# Designing a minibinder against a Sphingobacteriaceae TonB C-terminal protein

The target is a Sphingobacteriaceae protein annotated as TonB C-terminal, and this sequence may be just one domain of it. The site combines a largely hydrophobic helix near its N-terminus with neighboring strands and loops.

Target sequence: MKFTVIGGLSFVLCMITASFPGYATEQAPDRLVIGGDTLLLHALPLEQWKERNQWDKPFFPDSLLEINTGCWRGYIAYWEVIDNRLYLTDIYNCDRSAKTELDVLFPGKVQDNRVYADWFSDTVTTYNGELIYYEHSGFSAIYEHEWELVFAEGHKISEKYFDNSLSKNTPVIMWDGHDLIPMIDSLINWSTLPPVEEELKVVLWVETDEQGRLDSIHFERSESDPFNREAVRVLGLVTHRLPIIYKRGRFLPKIFAVPFVFTPEKQRRFRSVANITSEDYLAVK

The starting binder has 94 residues and is mostly helical, with an extended C-terminal tail.

Starting sequence: MSVDEFLDAFREIGKYFGIDPELLEELVEKLREMAEDFMEERGLEEFDEILDSPKLMYQFRREFSKVLQSAPQEVRDKLREIAESNIPVIDFLR

Co-folded model of the target and the binder:
Amino acid sequence: MKFTVIGGLSFVLCMITASFPGYATEQAPDRLVIGGDTLLLHALPLEQWKERNQWDKPFFPDSLLEINTGCWRGYIAYWEVIDNRLYLTDIYNCDRSAKTELDVLFPGKVQDNRVYADWFSDTVTTYNGELIYYEHSGFSAIYEHEWELVFAEGHKISEKYFDNSLSKNTPVIMWDGHDLIPMIDSLINWSTLPPVEEELKVVLWVETDEQGRLDSIHFERSESDPFNREAVRVLGLVTHRLPIIYKRGRFLPKIFAVPFVFTPEKQRRFRSVANITSEDYLAVK
Amino acid sequence: MSVDEFLDAFREIGKYFGIDPELLEELVEKLREMAEDFMEERGLEEFDEILDSPKLMYQFRREFSKVLQSAPQEVRDKLREIAESNIPVIDFLR
């Protein structure tokens, strides 16, 4: 996908997000096996090991090092919890076409093909089950099952489960390859607007409450501006199509940026169209 | 996308999150200078050329990040809040 199809707001948000390390959602996660289940591990215990041991080399030679934008660290590690202890079991390169020898990296520490992760103390999040909500803009994915695990020197001392499956009830029209923008453009009452002389963008900042309902709308333009009033009216027709986010036992309020783009071409194209309600638009689909 | 459109988008986000107007404009001007210098040094005529090249995008992101990290702590705290908010934009949700 070319970056030229990304709107200015989306581009800037991605750039800001990339400027503050601490996000981990765009990287291929390590894997964690507990009780026969394989979880996606949202933590990097080997990066902590590298720092502690002043390790500055990749785990693979250049010919096997398959770095890509989803795997900057050059590896994917596998872990297992046995009797509440965290063990490293495998280190693969990014496409998992090769693995390294644990004896080479951890001489004298490999027992039963495992290395006890006694260096690792952290609170981590793991996931499994169905992927419910995902975006490429660096937002956290939401999986059906979420576990919060606390490790102290490699020992699992607590765990807490969260069922995120209520997010499944969100009709996410946009992720089915469908764009909310064409629906918005069709709902605008173009014939009642002043002539559009040049491209005009009205951005509405939409906040939802703990039930996913419209809570507030913020904007820079005057409330009496006819383009702003029309944008607000149309937003009110589509609020039921905004995603509903349920995570860690609660619905999360969300902020959405909704740009309304008015152009002379759109006004000419749509000026003969009768007012279309969101119900009319949905019935056609 | 033009340099002006890029900066307008940054300004819109900063205003919503309540970055002090004077500090926001100072940062926007630094971003303008960085973007114009970036393009001149590489012989680029249009901002969109950056968006079409993974190499240029990587380099631009680095320079953008340096400008953000040069901002006063007050501004950087707001920018971190923006990053952590994971705001979806409807025109980006495809």
């Amino acid at each position: 996908m070319k970056f030229t199809v990304i709107g200015g707001l989306s581009f800037v948000l991605c750039m800001i997000t990339a400027s503050f390390p601490g996000y981990a959602t765009e990287q291929a996660p390590d894997r964690l096996v507990i009780g026969g289940d394989t979880l996606l591990l949202h933590a990097l215990p080997l990066e902590q090991w590298k720092e502690r041991n002043q390790w500055d080399k990749p785990f693979f030679p250049d010919s096997l090092l398959e770095i890509n934008t989803g795997c900057w660290r050059g590896y994917i590690a596998y872990w297992e919890v046995i009797d509440n202890r965290l063990y490293l079991t495998d280190i693969y390169n990014c496409d998992r076409s090769a693995k390294t020898e644990l004896d080479v990296l951890f001489p004298g520490k490999v027992q039963d093909n495992r290395v006890y992760a006694d260096w690792f103390s952290d609170t981590v999040t793991t996931y499994n089950g169905e992927l419910i909500y995902y975006e490429h803009s660096g937002f956290s994915a939401i999986y059906e099952h979420e576990w919060e695990l606390v490790f102290a020197e490699g020992h699992k001392i607590s765990e807490k489960y969260f069922d995120n499956s209520l997010s499944k009830n969100t009709p996410v029209i946009m992720w089915d390859g469908h764009d909310l923008i064409p629906m918005i453009d069709s709902l605008i009452n173009w014939s009642t607007l002043p002539p559009v002389e040049e491209e005009l963008k009205v951005v509405l900042w939409v906040e939802t409450d703990e039930q996913g309902r419209l809570d507030s709308i913020h904007f820079e333009r005057s409330e009496s501006d006819p383009f702003n009033r029309e944008a607000v009216r149309v937003l009110g027709l589509v609020t039921h199509r905004l995603p509903i986010i349920y995570k860690r036992g609660r619905f999360l309020p969300k902020i959405f940026a909704v740009p309304f783009v008015f152009t002379p071409e759109k006004q000419r194209r749509f000026r003969s169209v009768a007012n279309i309600t969101s119900e009319d638009y949905l019935a056609v689909k | 996308m033009s340099v002006d459109e890029f900066l307008d988008a940054f300004r819109e986000i900063g205003k919503y999150f309540g970055i002090d107007p004077e500090l926001l404009e100072e940062l926007v001007e630094k971003l303008r200078e960085m973007a114009e210098d970036f393009m001149e040094e590489r012989g680029l005529e249009e901002f969109d050329e950056i968006l079409d090249s993974p190499k240029l995008m990587y380099q631009f992101r680095r320079e953008f990040s340096k400008v953000l990290q040069s901002a006063p702590q007050e501004v950087r705290d707001k920018l971190r809040e923006i990053a952590e908010s994971n705001i979806p934009v409807i025109d980006f949700l495809r």

All structures here, and all verdicts on whether binding rises, falls or holds, are computed rather than measured. Each mutant is built on the running best and compared with it.

## The tail and the contacts around the target helix

F92L leaves predicted affinity about the same. Binder Phe92 lies against target Ile6 and His136, while leucine meets target Ile181 instead. One nonpolar contact seems to stand in for another, and the starting design remains the running best.

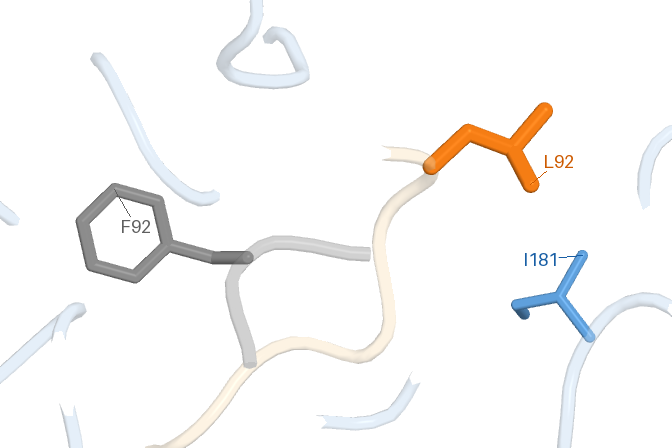
F92L beside target Ile181, with the old side chain gray, the new one orange and the target blue. These views use one predicted model apiece and draw its polar contacts as dashes; the text counts only contacts that most of the models share.

M1F/R61S is predicted to make little difference and is set aside. Phenylalanine keeps the contact with target Phe11 and adds Gly8, while the short serine retains target Met15 but loses Ala18. The gain and loss may cancel, or both may be minor.

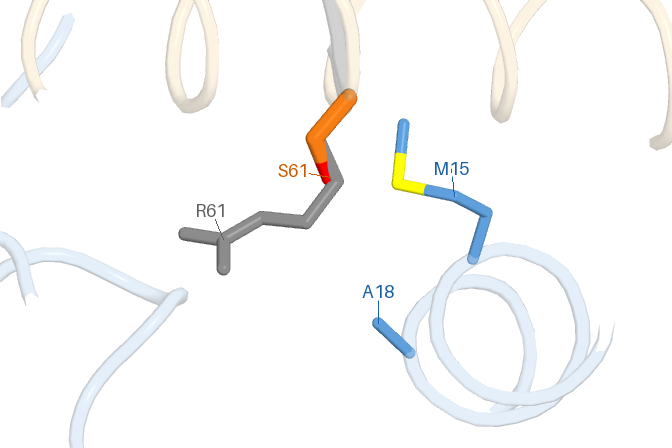
R61S with target Met15 and Ala18.

With M57F/Q69L, predicted binding again holds level, so neither is kept. The new ring stays on target Phe11 and exchanges Phe3 for Trp72. Binder Leu69 gives up glutamine's hydrogen bond to the backbone of target Ser19 for a nonpolar contact with Phe20.

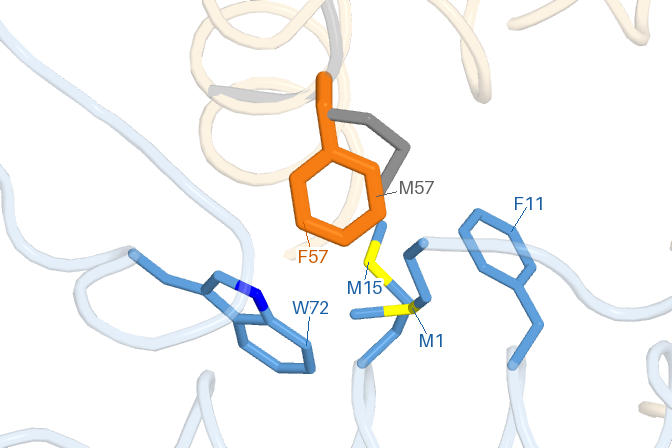
M57F among target Met1, Phe11, Met15 and Trp72.

L79I has no clear effect on predicted affinity and is dropped. Leucine touches target Ile16 and Phe20, whereas isoleucine, which branches closer to the backbone, reaches only Phe20.

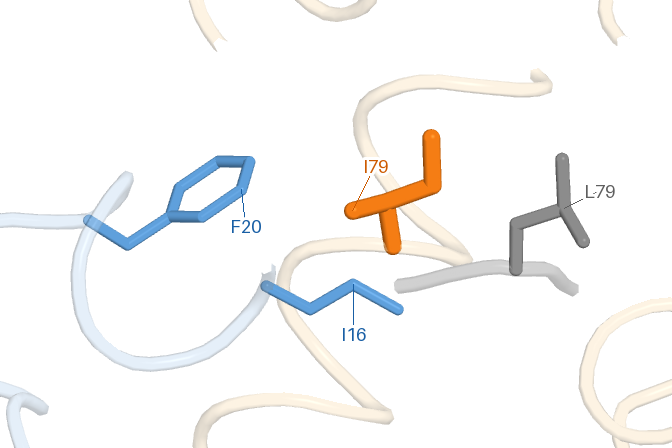
L79I next to target Ile16 and Phe20.

## The first helix and tail against the target strands

E12R/I87V is predicted to strengthen binding and becomes the running best. Binder Glu12 hydrogen-bonds to target Trp205. Arginine gives that up for a salt bridge with target Glu220, while still lying along Leu9 and Val203. Binder Val87 keeps target Leu13 and Ile255 and trades Trp205 for Phe256. The charge pair is a plausible reason for the gain, but neither mutation is tested alone.

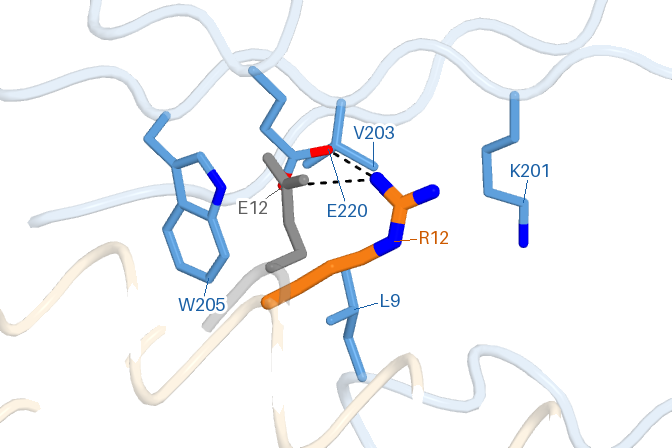
E12R with target Leu9, Lys201, Val203, Trp205 and Glu220.

Predicted affinity is essentially unchanged by V87M/R94H, which is not carried forward. Methionine retains only target Ile255 among valine's partners. Histidine rests against target Ile181 and Val261, where arginine merely grazes Val261, perhaps offsetting that loss.

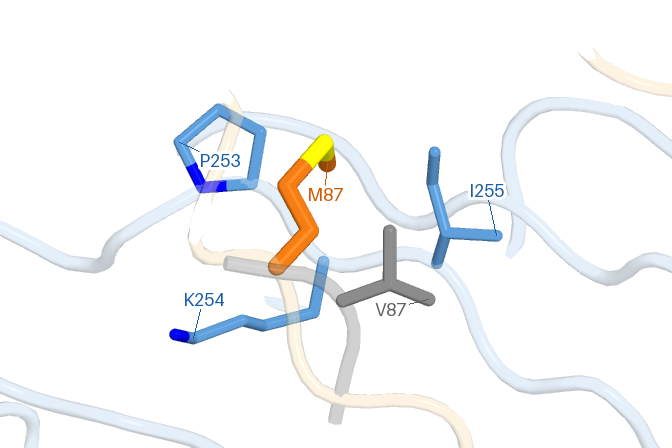
V87M near target Pro253, Lys254 and Ile255.

For F92E/L93D, predicted affinity is higher, and both mutations join the running best. In the preceding model, both hydrophobic side chains only brush target Ile6. Binder Glu92 now hydrogen-bonds to the backbone of target Gly8, Leu9 and Ser10 and forms a salt bridge with Lys201, while binder Asp93 makes only glancing contact. Carboxylates suit the free backbone NH groups near the start of a helix, which may explain the pair's benefit.

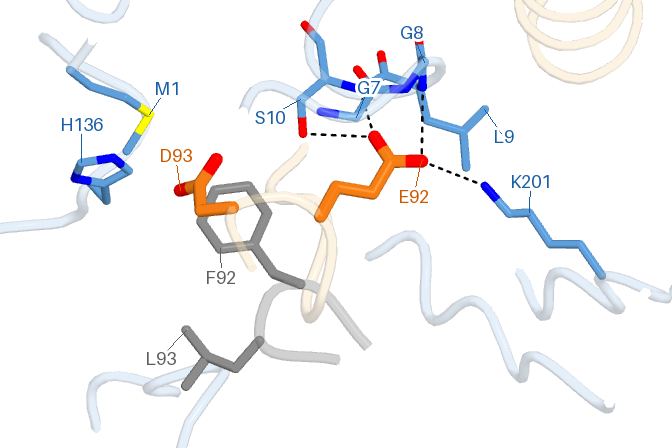
F92E/L93D with target residues including Gly8, Leu9, Ser10, His136 and Lys201.

## The binder's third and fourth helices

F47Y/F64K is predicted to weaken binding severely and is rejected. Binder Phe47 normally covers target Phe11, and binder Phe64 covers target Met15 and Ile16. The mutant cannot be placed reliably, so its contacts are unknown. Burying lysine's charge against a greasy helix is a likely problem, though tyrosine's hydroxyl could contribute.

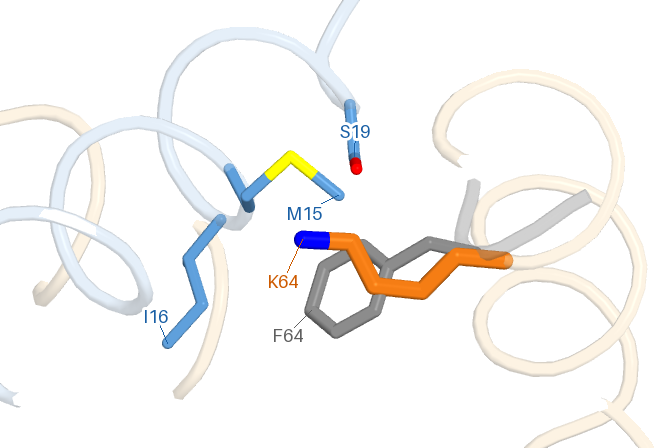
F64K overlaid on the earlier pose, with target Met15, Ile16 and Ser19.

Predicted affinity is also far lower for K55Y/R62Y, which is discarded. Binder Lys55 forms a salt bridge with target Asp62, while binder Arg62 sits near the like-charged target Lys50. Losing the salt bridge may matter, but without a trustworthy model of the mutant complex the cause stays open.

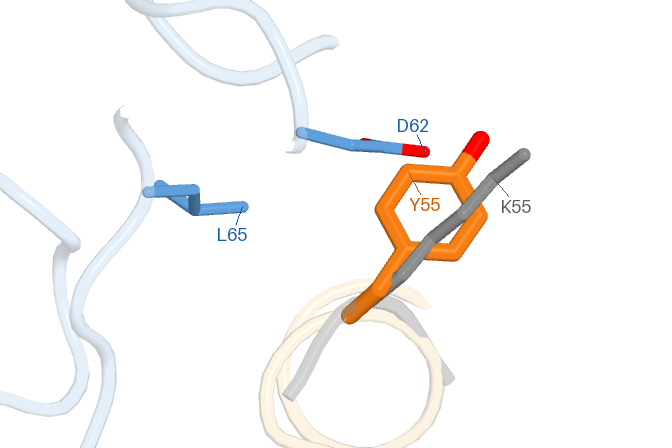
K55Y overlaid on the earlier pose, with target Asp62 and Leu65.

## The strand pairing and the interface rim

P88I is predicted to improve binding and is carried forward. Like proline, isoleucine contacts target Glu135, Lys254 and Phe256 and pairs with the backbone of Ala257. It also gains a backbone hydrogen bond to target Ile255. Proline has no amide hydrogen, so replacing it probably lets the tail pair more fully with the target strand, a geometry that β-branched isoleucine favors.

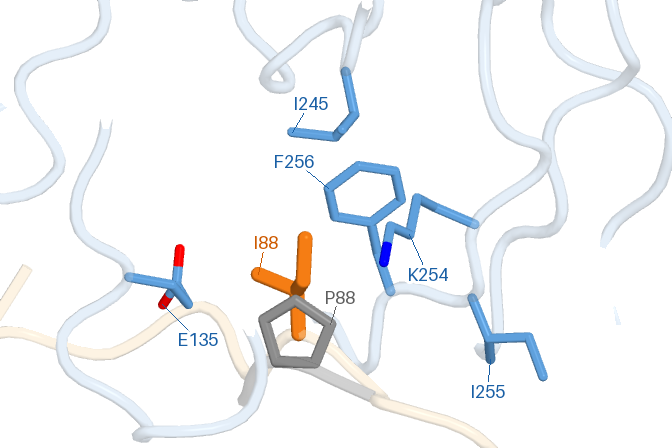
P88I with target Glu135, Ile245, Lys254, Ile255 and Phe256.

D48T is neutral for predicted binding and is not kept. Aspartate has no stable partner on the target, and threonine only skims target Thr4, so little seems to be at stake here.

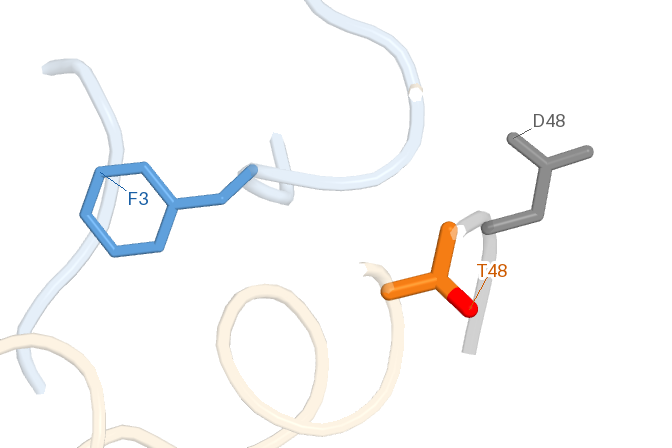
D48T near target Phe3.

E84Q/R94Y is predicted to impair binding, so the running best stands. Binder Glu84 hydrogen-bonds to target Tyr23, and binder Arg94 makes a backbone hydrogen bond to target His178. Both bonds disappear, and the binder's first helix loses some packing too. Either mutation could be responsible.

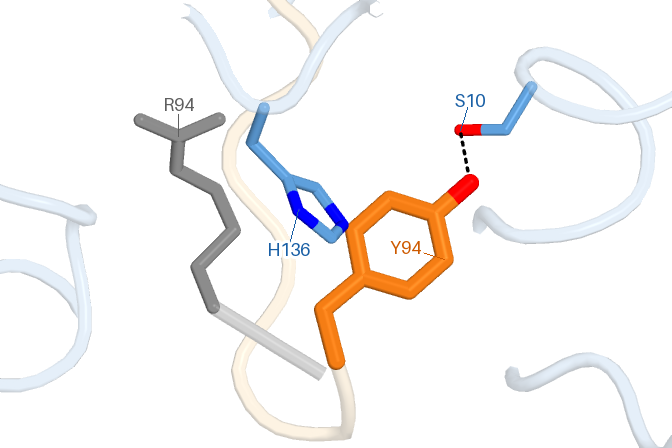
R94Y with target Ser10 and His136.

Y58V gives about the same predicted affinity and is left out. Valine preserves tyrosine's contact with target Ile67 and adds Asn68, suggesting that this loop does not need an aromatic partner.

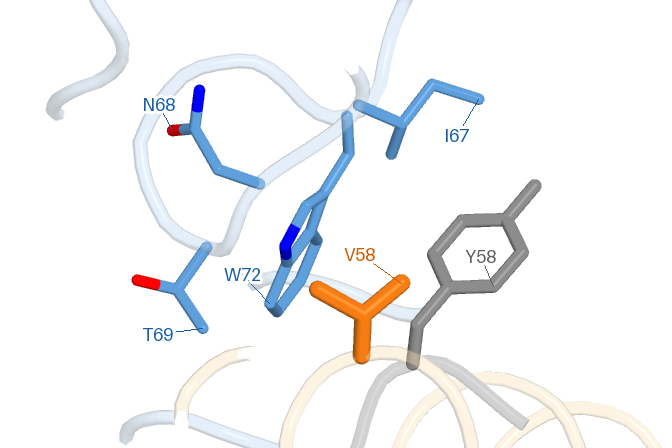
Y58V beside target Ile67, Asn68, Thr69 and Trp72.

## Packing along the target helix and nearby strands

Combining that mutation with another, as Y58V/L79T, also leaves predicted binding steady, and neither is adopted. Valine still touches target Ile67, and threonine takes over leucine's contact with target Phe20. As with isoleucine earlier, binder position 79 appears tolerant.

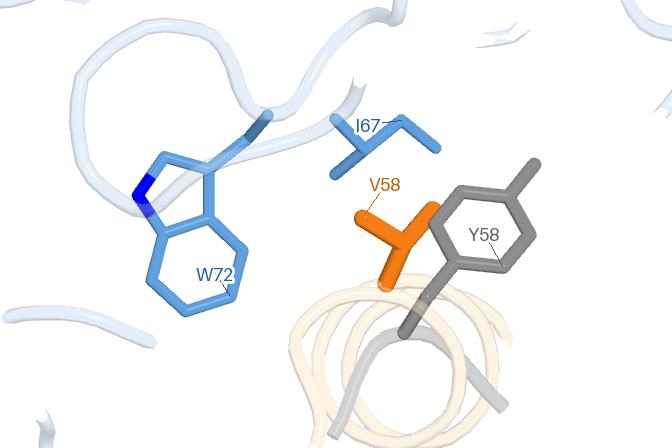
Y58V with target Ile67 and Trp72.

Predicted affinity is lower with L68E/R80Y, and the pair is rejected. Glutamate replaces leucine's packing against target Ile16 with a hydrogen bond to Ser19, while binder Gln69 loses its own bond to that serine. Tyrosine keeps arginine's contact with target Phe20 and adds a hydrogen bond to Tyr23. The new polar bonds apparently fail to repay the lost hydrophobic cover, although the two effects are not separated.

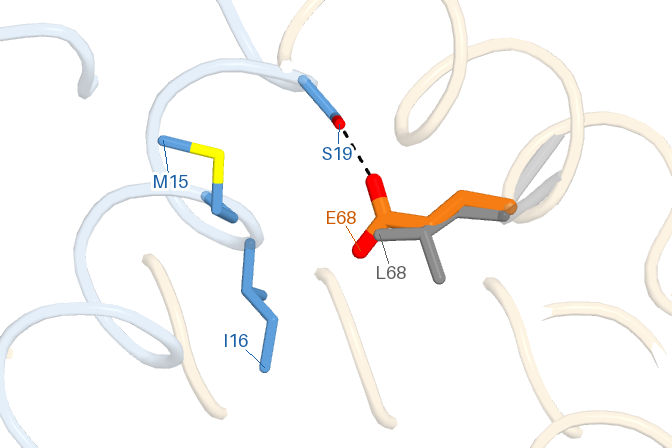
L68E with target Met15, Ile16 and Ser19.

A9F/L51F produces no real shift in predicted affinity and is not retained. Binder Phe9 keeps alanine's contacts with target Gly8, Leu9 and Val12 and extends to Lys201. Binder Phe51 loses target Phe3 and stays on Phe11, which binder Phe47 no longer touches. The extra bulk seems only to redistribute the packing.

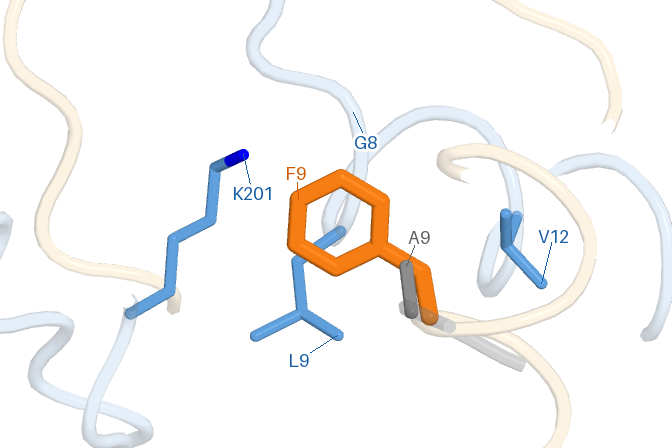
A9F among target Gly8, Leu9, Val12 and Lys201.

L51F/I90L is predicted to bind about as well as the running best, which stays in place. This time the ring meets target Ile6 and Phe11. Binder Leu90 loses target Leu242 but preserves isoleucine's contacts with Leu180, Phe256 and Val258 and the backbone bond to Ala257.

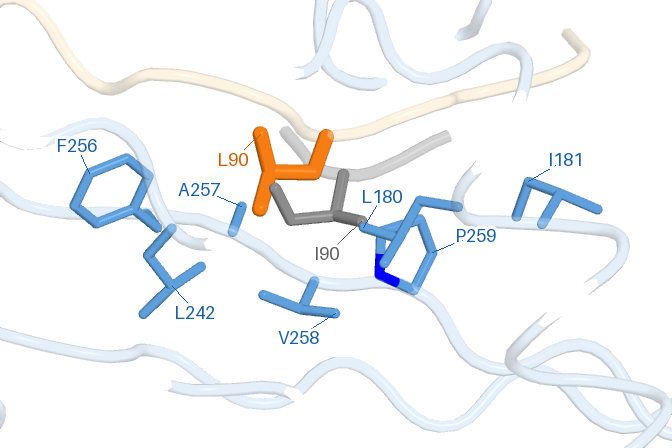
I90L with target residues including Leu180, Leu242, Phe256, Ala257 and Val258.

## The whole interface

The best design carries E12R/I87V/P88I/F92E/L93D. Its predicted affinity is much higher than that of the starting design, and its interface is modelled with confidence.

Final sequence: MSVDEFLDAFRRIGKYFGIDPELLEELVEKLREMAEDFMEERGLEEFDEILDSPKLMYQFRREFSKVLQSAPQEVRDKLREIAESNVIVIDEDR

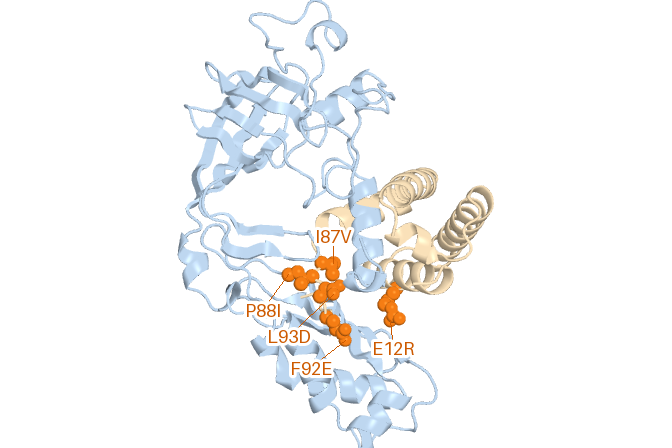
The final complex, with the target pale blue, the binder pale orange and the mutated side chains as orange spheres.

The predictions favor a hydrophobic cradle for target Phe11, Val12, Met15 and Ile16, built from binder residues including Phe6, Phe10, Ile13, Phe47, Phe60, Phe64 and Leu68. Both mutants that put a charge into this cradle fare worse, though each carries a second mutation. Adding aromatic bulk at binder positions 1, 9, 51 or 57 brings no clear gain in the combinations tried.

Along the target strands, the models favor nonpolar side chains at binder positions 87, 88 and 90, with a free backbone NH at 88. Isoleucine in place of proline there is the only gain traced to a single mutation.

Around that core, they favor arginine at binder position 12, facing target Glu220, and acidic residues at binder positions 92 and 93. The tail's exact partners are uncertain: in the final model, binder Glu92 lies by target His178 and Ile181, while binder Asp93 bonds to the backbone of target Ile6. The predictions also argue for keeping binder Lys55, Arg62, Glu84 and Arg94, since replacing these charged residues in pairs with neutral ones lowers computed affinity.